This site on DNA-binding protein inhibitor Id-2-related protein poses a mixed chemical problem. A binder has to cover a largely helical patch of leucine, isoleucine and threonine side chains while accommodating the acidic residues, arginine and backbone groups around it, all of which are costly to strip of water without a new partner. The binder here is a nanobody (VHH). Its structures and the effects on binding described below may be plausible, but all are computed and none is measured.

Target sequence: MSYTPELVAELEVLRQFNLENLQEGLKVHHDASPATIAAFARLHAKGLITQADGGYLTSLGRDAAEQTQTLLTILGEAATA

Starting nanobody: QVQLVESGGGLVQAGGSLRLSCAASGFTLSTSAVAWFRRAPGKEREFVAAISPSGRRTFYTDSVKGRFTISRDHAKNTVSLQMNSLRPEDTAVYYCATRSPSDNLFYWGQGTRVTVSA

Structure prediction before any mutation:
Amino acid sequence: MSYTPELVAELEVLRQFNLENLQEGLKVHHDASPATIAAFARLHAKGLITQADGGYLTSLGRDAAEQTQTLLTILGEAATA
Amino acid sequence: QVQLVESGGGLVQAGGSLRLSCAASGFTLSTSAVAWFRRAPGKEREFVAAISPSGRRTFYTDSVKGRFTISRDHAKNTVSLQMNSLRPEDTAVYYCATRSPSDNLFYWGQGTRVTVSA
Repeated sequence: MSYTPELVAELEVLRQFNLENLQEGLKVHHDASPATIAAFARLHAKGLITQADGGYLTSLGRDAAEQTQTLLTILGEAATA
Repeated sequence: QVQLVESGGGLVQAGGSLRLSCAASGFTLSTSAVAWFRRAPGKEREFVAAISPSGRRTFYTDSVKGRFTISRDHAKNTVSLQMNSLRPEDTAVYYCATRSPSDNLFYWGQGTRVTVSA
């Protein structure tokens, strides 16, 4: 019925990628929250990023990140708690 | 500092056309999702159109579909809204907007006024 915490964490990671410079990857540090570390691993398992701890977006990952960022712009000004 | 500036608004007769432009400073608009919203007198802001970062996908509210076209010019770092077959109900202040991935904040321009006379 509602979005799971796991889905939200994956969307938060996808939102952060710099689509202007695709050579600028992301890497999760081992000090990050367990939820963030697990989200990167799940995105890698789904084929969206090149390494379990980050790296670059794959072709599928770029499409997913683009759609995520577009959706958030369409939804407009939304408060985050 | 992120700034968005709309231009191209004005007074036009029904059936006419206008082209709005959105330019950015302090931010790379050409690789960010951009949306146009509008606010008519006495009404809430409403979504009009959006374009994906690559420009491959465009989205429109039903009332403007087929009449409005959103596009981007990567070289100029701008996004445009071509408005054809304008109607009096399109009268509004038009805003471009984007959500910055770096700070997750939503940014608005100052707006450009479009008036469509019967």

Residues are numbered sequentially along each chain, not by an antibody scheme, and belong to the nanobody unless assigned to the target. At the start, Ala33, Phe47, Ala50 and Phe59 cover target Thr70, Thr73 and Ile74. In CDR2, Ser52, Ser54 and Arg56 engage target Glu66, while CDR3 reaches target Arg15 and the stretch from Leu72 to Glu77. Each candidate is made from the working design, the best so far, and compared with it.

S52D/A97G is computed to be about neutral and is not kept. Ser52 hydrogen-bonds to target Glu66, whereas aspartate puts a like charge beside it and rests against target Thr70. The new contact may offset the repulsion. Position 97 only grazes target Thr73 as either residue.

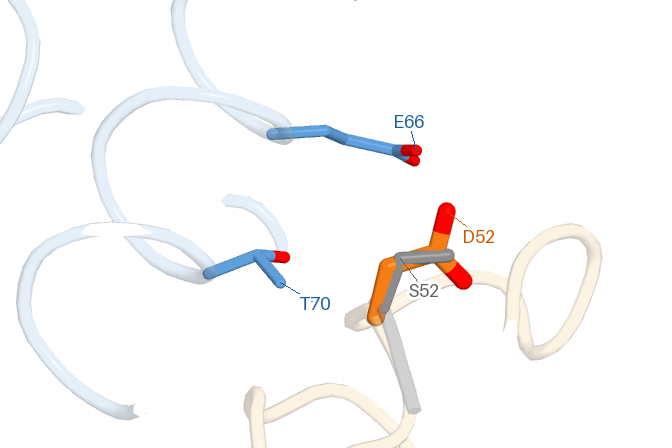
S52D is shown with the old side chain in gray, the new one in orange, and target Glu66 and Thr70 in blue. These views use one predicted model apiece and draw its polar contacts as dashes; the text follows the consensus of the predictions, so the two can differ.

V34S/P101Y makes no appreciable computed difference, so the starting design stays. Tyr101 in CDR3 keeps proline's backbone hydrogen bond to target Arg15, lies along target Gln16, Phe17 and Asn18, and hydrogen-bonds to the last. Arg99 gains contact with target Leu72, and position 34 remains peripheral. The contacts do not explain why this broader interface brings no gain.

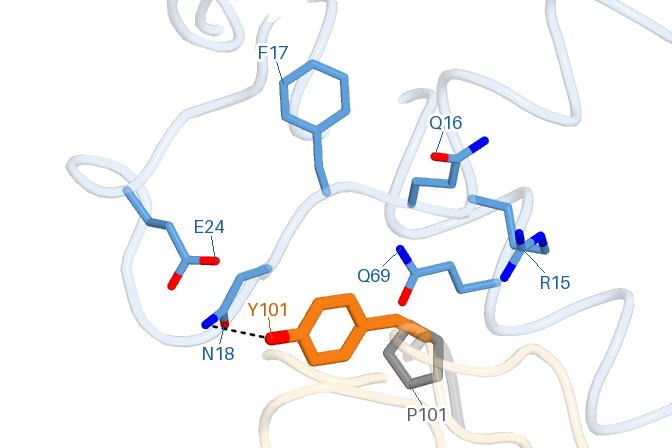
P101Y is shown with target Arg15, Gln16, Phe17 and Asn18.

T31K/A35K/P101E is computed to be unfavorable and is dropped. Thr31 lies against target Glu20, Ala35 skims target Thr73, and the Pro101 backbone bonds to target Arg15. The candidate cannot be placed reliably, so its contacts are unknown. One possibility is that lysine is too long for the space at 35.

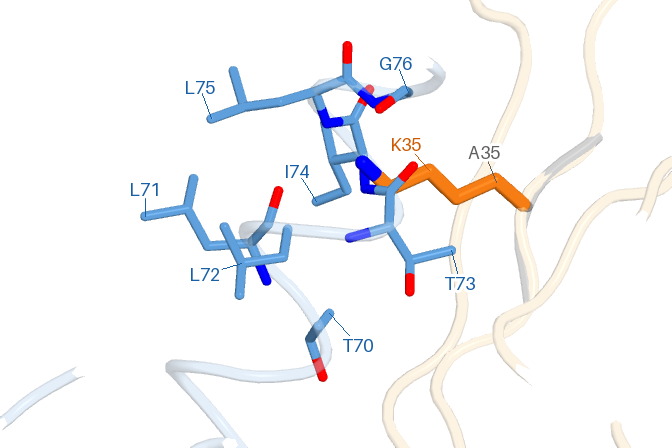
A35K, laid onto the earlier design's pose, is shown with target residues Thr70 through Gly76.

For V34G/A35S/N104F the computed effect is unfavorable, and the working design stands. Val34 and Ala35 hardly reach target Thr73, while Asn104 rests on target Arg15. No dependable binding geometry emerges. Glycine might loosen the base of CDR1, or phenylalanine might fit poorly at 104.

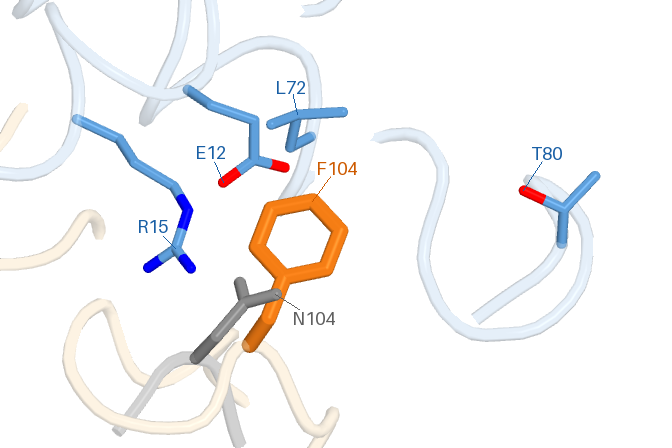
N104F is shown with target Glu12, Arg15 and Leu72.

A50I/R99M is set aside after an unfavorable computed result. Ala50 sits against target Ile74, and Arg99 hydrogen-bonds to the backbone of target Leu72 and Gly76, where a helix ends. Such ends expose carbonyl oxygens, to which a methionine side chain cannot donate. That is a plausible cost, though the candidate's placement is uncertain.

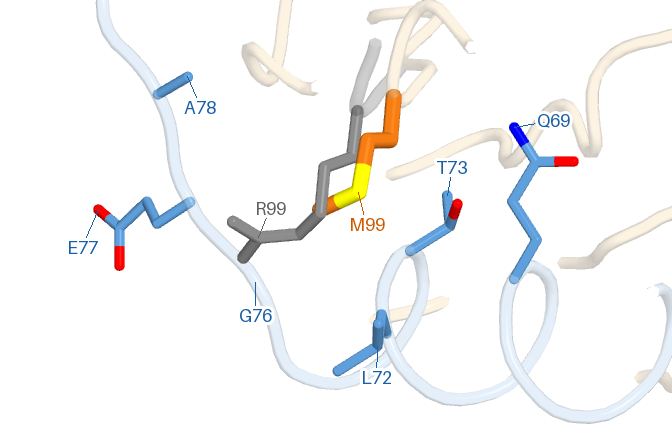
R99M is shown with target Leu72, Thr73 and Gly76.

R57Y/R99F is computed to be unfavorable and is not carried forward. Arg57 only brushes target Gln67 in this model, so losing the Arg99 bonds to the target backbone seems the likelier cause. There is no trustworthy structure to show where either ring goes.

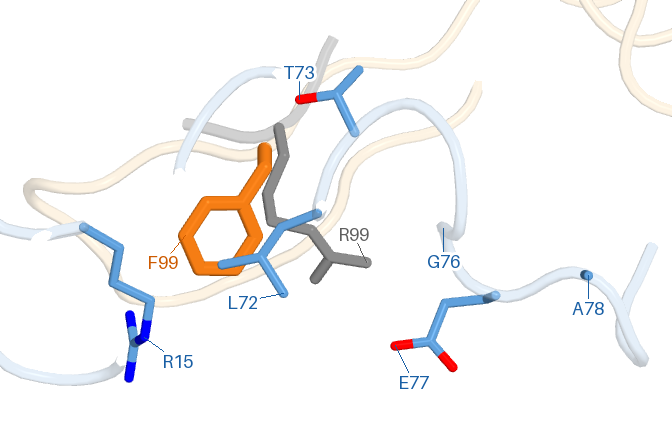
R99F is shown with target Arg15, Leu72, Thr73 and Gly76.

With P53L/R99F the computed outcome is unfavorable, and neither edit is kept. The candidate replaces Pro53, which touches target Leu19 and Glu66, and again removes the side-chain donors at 99. Its binding mode is unresolved, and the effects of the edits cannot be separated.

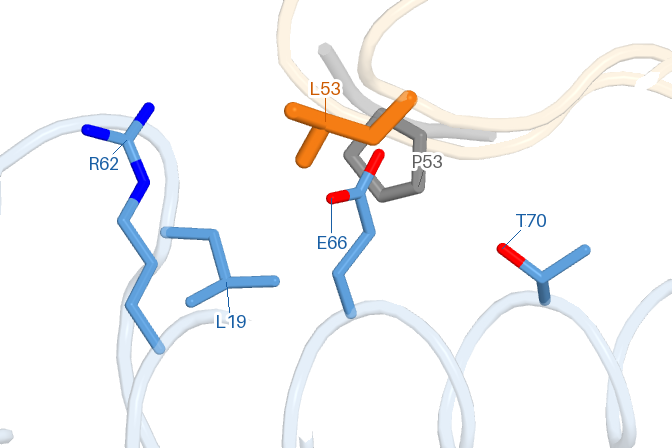
P53L is shown with target Leu19, Arg62, Glu66 and Thr70.

S52L/N104R is computed to be unfavorable and is discarded. Leucine cannot reproduce the Ser52 hydrogen bond to target Glu66, and arginine at 104 could bring a like charge near target Arg15. Both ideas rest on the old contacts, since the new complex is not modelled with confidence.

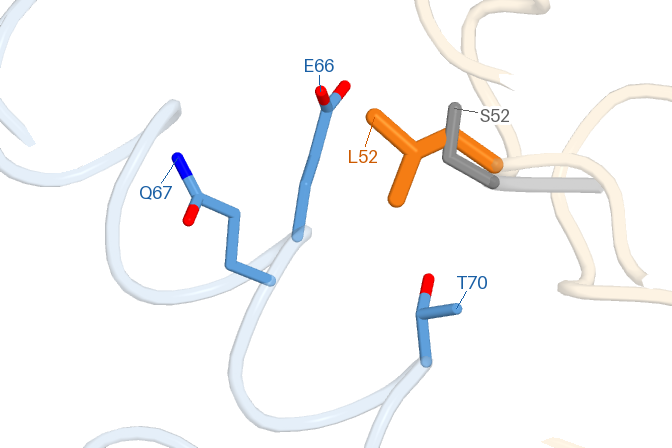
S52L is shown with target Glu66, Gln67 and Thr70.

P53Y/P101T is computed to be favorable and becomes the working design. Tyr53 retains contact with target Leu19 and Glu66, extends to target Glu20 and hydrogen-bonds to the Leu19 backbone. Its own backbone bonds to Glu66, plausibly through the amide hydrogen that proline lacks. Ser30 also gains a bond to target Glu20, and Thr101 preserves the backbone bond to target Arg15. The visible gains cluster near 53, but neither edit is tested alone.

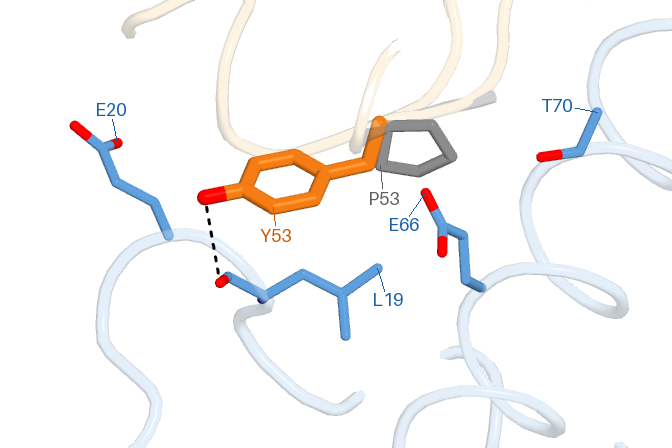
P53Y is shown with target Leu19, Glu20, Glu66 and Thr70.

T31G/Y53A/F106M has a favorable computed effect, and all three edits are adopted. Gly31 largely withdraws from target Glu20, and Ala53 keeps only the contact with target Leu19. Met106 covers target Thr73, Gly76 and Glu77 as phenylalanine does. Hydrogen bonds from Asn104 to target Arg15 and from Trp108 to target Glu77 disappear too, so the contacts leave the improvement unexplained.

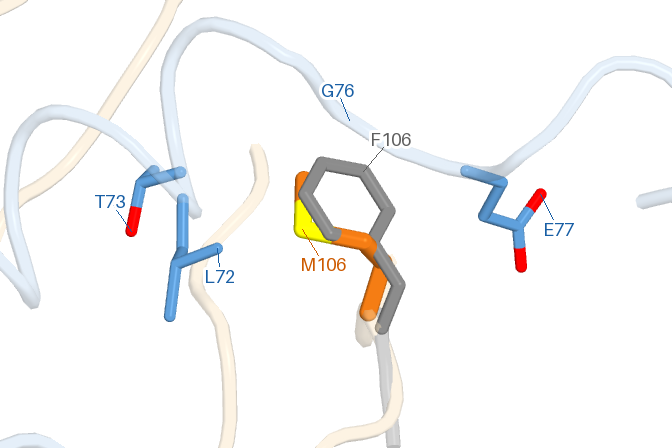
F106M is shown with target Thr73, Gly76 and Glu77.

R57K/R99S is computed to be strongly unfavorable and is rejected. In the working design, Arg57 hydrogen-bonds to target Gln67, and Arg99 both lies against target Leu72 and bonds to the nearby backbone. The candidate has no reliable placement, but serine is probably too short to do either job at 99.

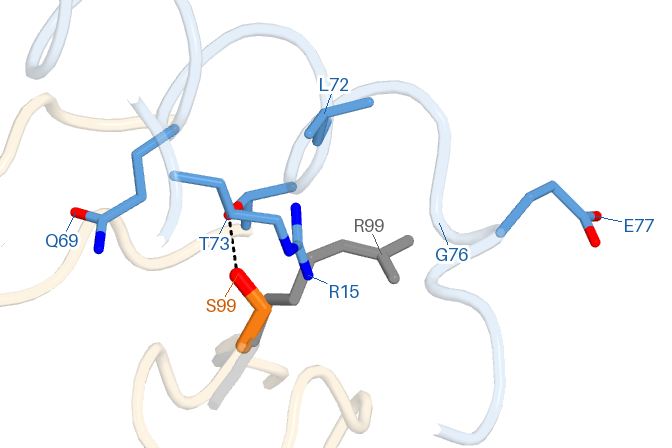
R99S is shown with target Leu72, Thr73, Gly76 and Glu77.

For A53T/T101I/N104Y the computed result is markedly unfavorable, leaving the working design in place. Thr53 adds contact and a backbone bond with target Glu66, and Tyr104 adds a hydrogen bond to target Arg15. Ile101 keeps its backbone bond but loses threonine's contact with target Gln16. These changes hardly account for so large a setback.

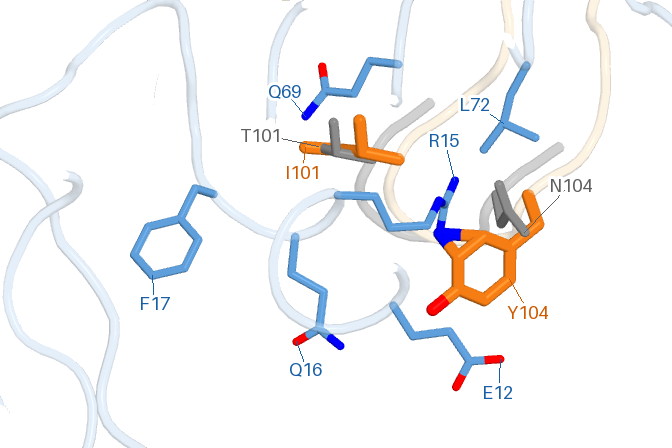
T101I/N104Y is shown with target Arg15, Gln16, Phe17 and Leu72.

T101D/N104Y is computed to be unfavorable and is dropped. Asp101 gives up the bond to target Arg15 and the contact with target Gln16, and sits near the like charge of target Glu20. This may outweigh the new contact of Tyr104 with target Leu72 and the new backbone bonds from Gly31 and Ala33 to target Gln69. The tyrosine could also carry a cost of its own.

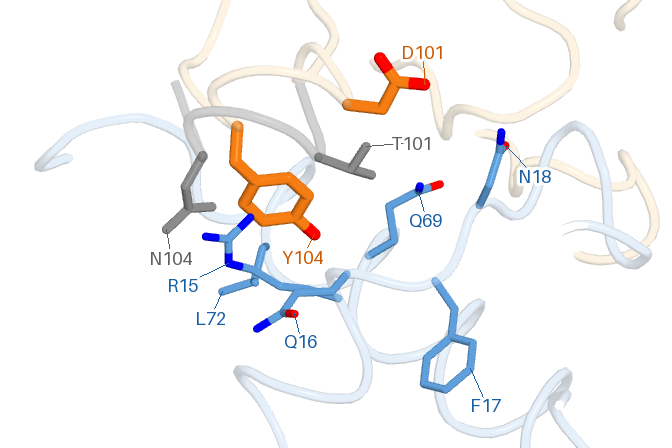
T101D/N104Y is shown with target Arg15, Gln16, Gln69 and Leu72.

T28S/S30R enters the working design with a favorable computed outcome. In CDR1, Ser28 keeps threonine's hydrogen bond to target Glu20, while Arg30 exchanges serine's hydrogen bond for close contact with that glutamate. A positive charge near the carboxylate may help, although no salt bridge is modelled.

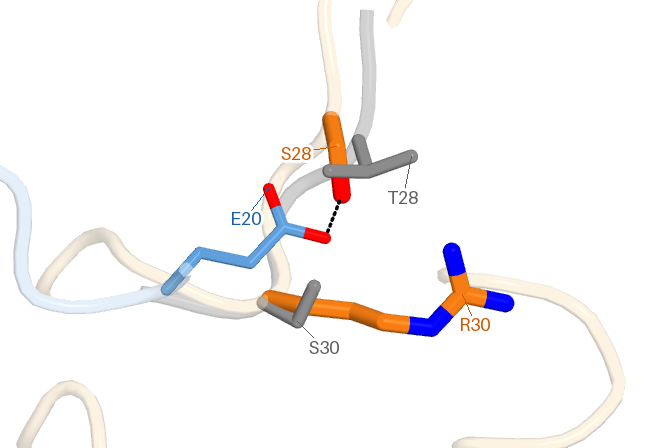
T28S/S30R is shown with target Glu20.

R57Q/R99S is computed to be strongly unfavorable and is not kept. Gln57 gains a hydrogen bond to target Gln67, and the Ala53 backbone gains one to target Glu66. Ser99, however, loses arginine's hold on target Leu72 and Gly76 and scarcely reaches target Thr73. Thr101 also releases target Arg15, and Met106 leaves target Glu77, suggesting that Arg99 helps position the rest of CDR3.

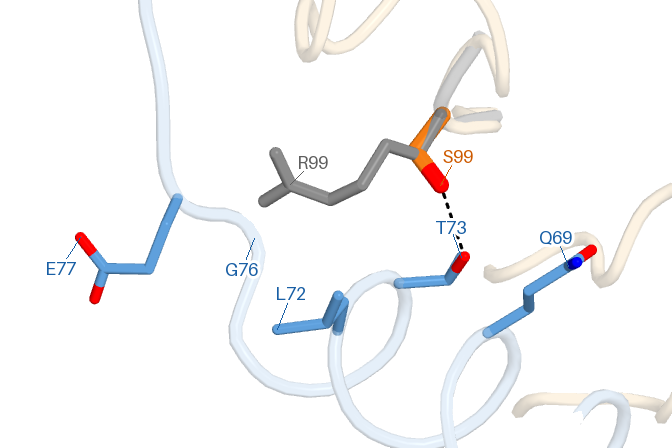
R99S is shown with target Gln69, Leu72, Thr73 and Gly76.

The computed effect of S32L/S102K is favorable, and both edits are carried forward. Position 32 has no persistent target contact before or after, and Lys102 lacks even serine's glancing contact with target Arg15. Direct contacts offer no explanation, though loop shape or overall charge might contribute.

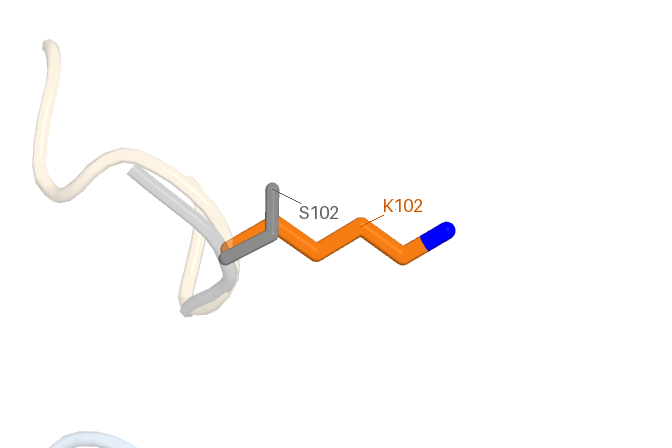
S102K is shown with no target residue close enough to be drawn.

F59M/A97R is computed to be highly unfavorable and is discarded. Met59 touches target Thr70 and Ile74 as Phe59 does, and Arg97 reaches the backbone of target Gly76 with a hydrogen bond. Arg56 gains a salt bridge to target Asp63, while Ser28 loses its bond to target Glu20. The size of the loss is not evident from these contacts, but removing the ring or crowding position 97 could be costly.

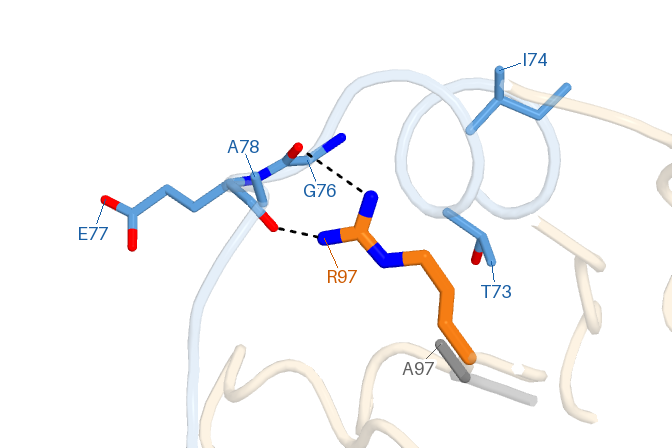
A97R is shown with target Thr73, Ile74, Gly76 and Glu77.

A50F/R57L gives a strongly unfavorable computed result, so the working design is unchanged. Arg57 by now forms a salt bridge with target Asp63, which leucine cannot make, and touches target Gln67. Phenylalanine may also overfill the space where Ala50 meets target Ile74. Without a credible model of the complex, both remain inferences.

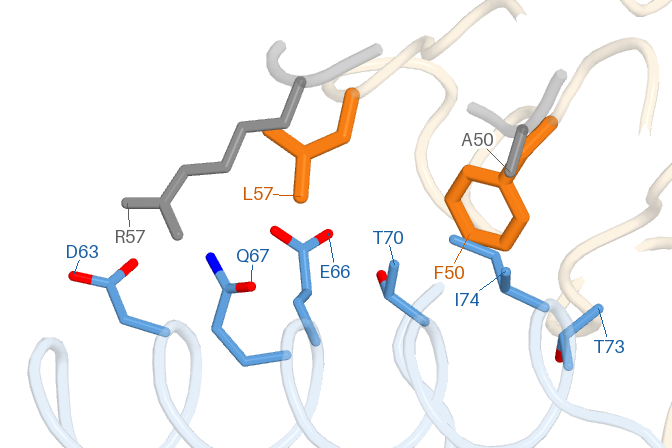
A50F/R57L is shown with target Asp63, Gln67, Thr70 and Ile74.

R30S/M106R is computed to be unfavorable and is not adopted. Arg106 replaces methionine's packing with hydrogen bonds to the target backbone from Thr73 to Gly76, a salt bridge to target Glu77 and contact with target Ala78. Arg99 adds a bond to the backbone of target Leu75, and Phe37 takes over from Phe59 against target Ile74. Ser30 still touches target Glu20 but brings no charge. That loss, or the rearranged packing, may outweigh the added polar bonds.

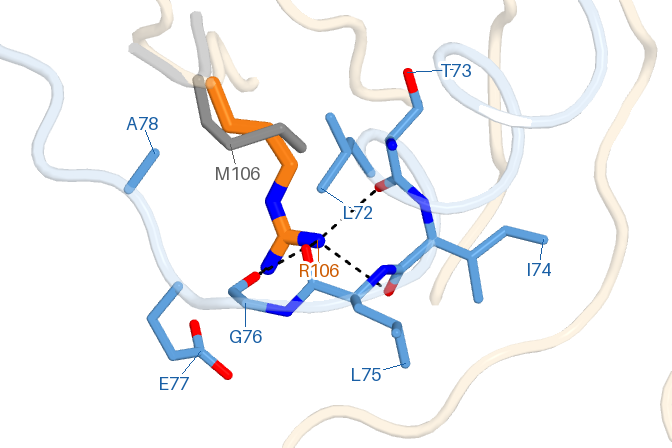
M106R is shown with target residues Leu72 through Ala78.

The best design overall is the one reached with S32L/S102K, which differs from the start by T28S/S30R/T31G/S32L/P53A/P101T/S102K/F106M. It is computed to be far more favorable than the starting nanobody, and its interface is predicted with moderate confidence.

Final nanobody: QVQLVESGGGLVQAGGSLRLSCAASGFSLRGLAVAWFRRAPGKEREFVAAISASGRRTFYTDSVKGRFTISRDHAKNTVSLQMNSLRPEDTAVYYCATRSTKDNLMYWGQGTRVTVSA

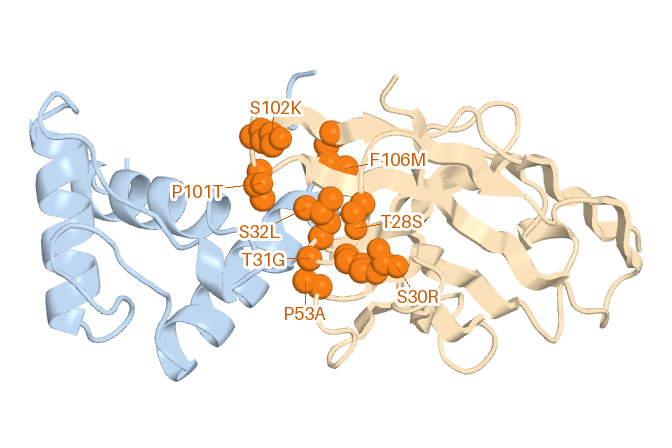
The whole final complex is shown with the target in pale blue, the nanobody in pale orange and the side chains that differ from the start as orange spheres.

For this target, the predictions favor a nonpolar center of small and aromatic side chains, with Ala33, Ala50, Phe47 and Phe59 over target Thr70, Thr73 and Ile74. At the end of that helix they favor a long hydrogen-bond donor, Arg99, against the backbone of target Leu72 and Gly76. Every candidate replacing it fares worse, although each also carries another edit. Nearby, Met106 supplies nonpolar cover and Trp108 bonds to target Glu77.

Around the acidic rim, the predictions favor hydroxyl groups and positive charges: Ser28 and Arg30 at target Glu20, Ser52 and Ser54 at target Glu66, and Arg57 at target Asp63. Alanine at 53 suffices against target Leu19, while compact, neutral Thr101 and Asn104 meet target Arg15.

On the evidence of combined edits, the things to avoid are acidic residues at 101, larger side chains at 50 or 104, and arginine at 97 or 106. Extra contacts alone are a poor guide here, since several candidates add hydrogen bonds and are still computed to be unfavorable.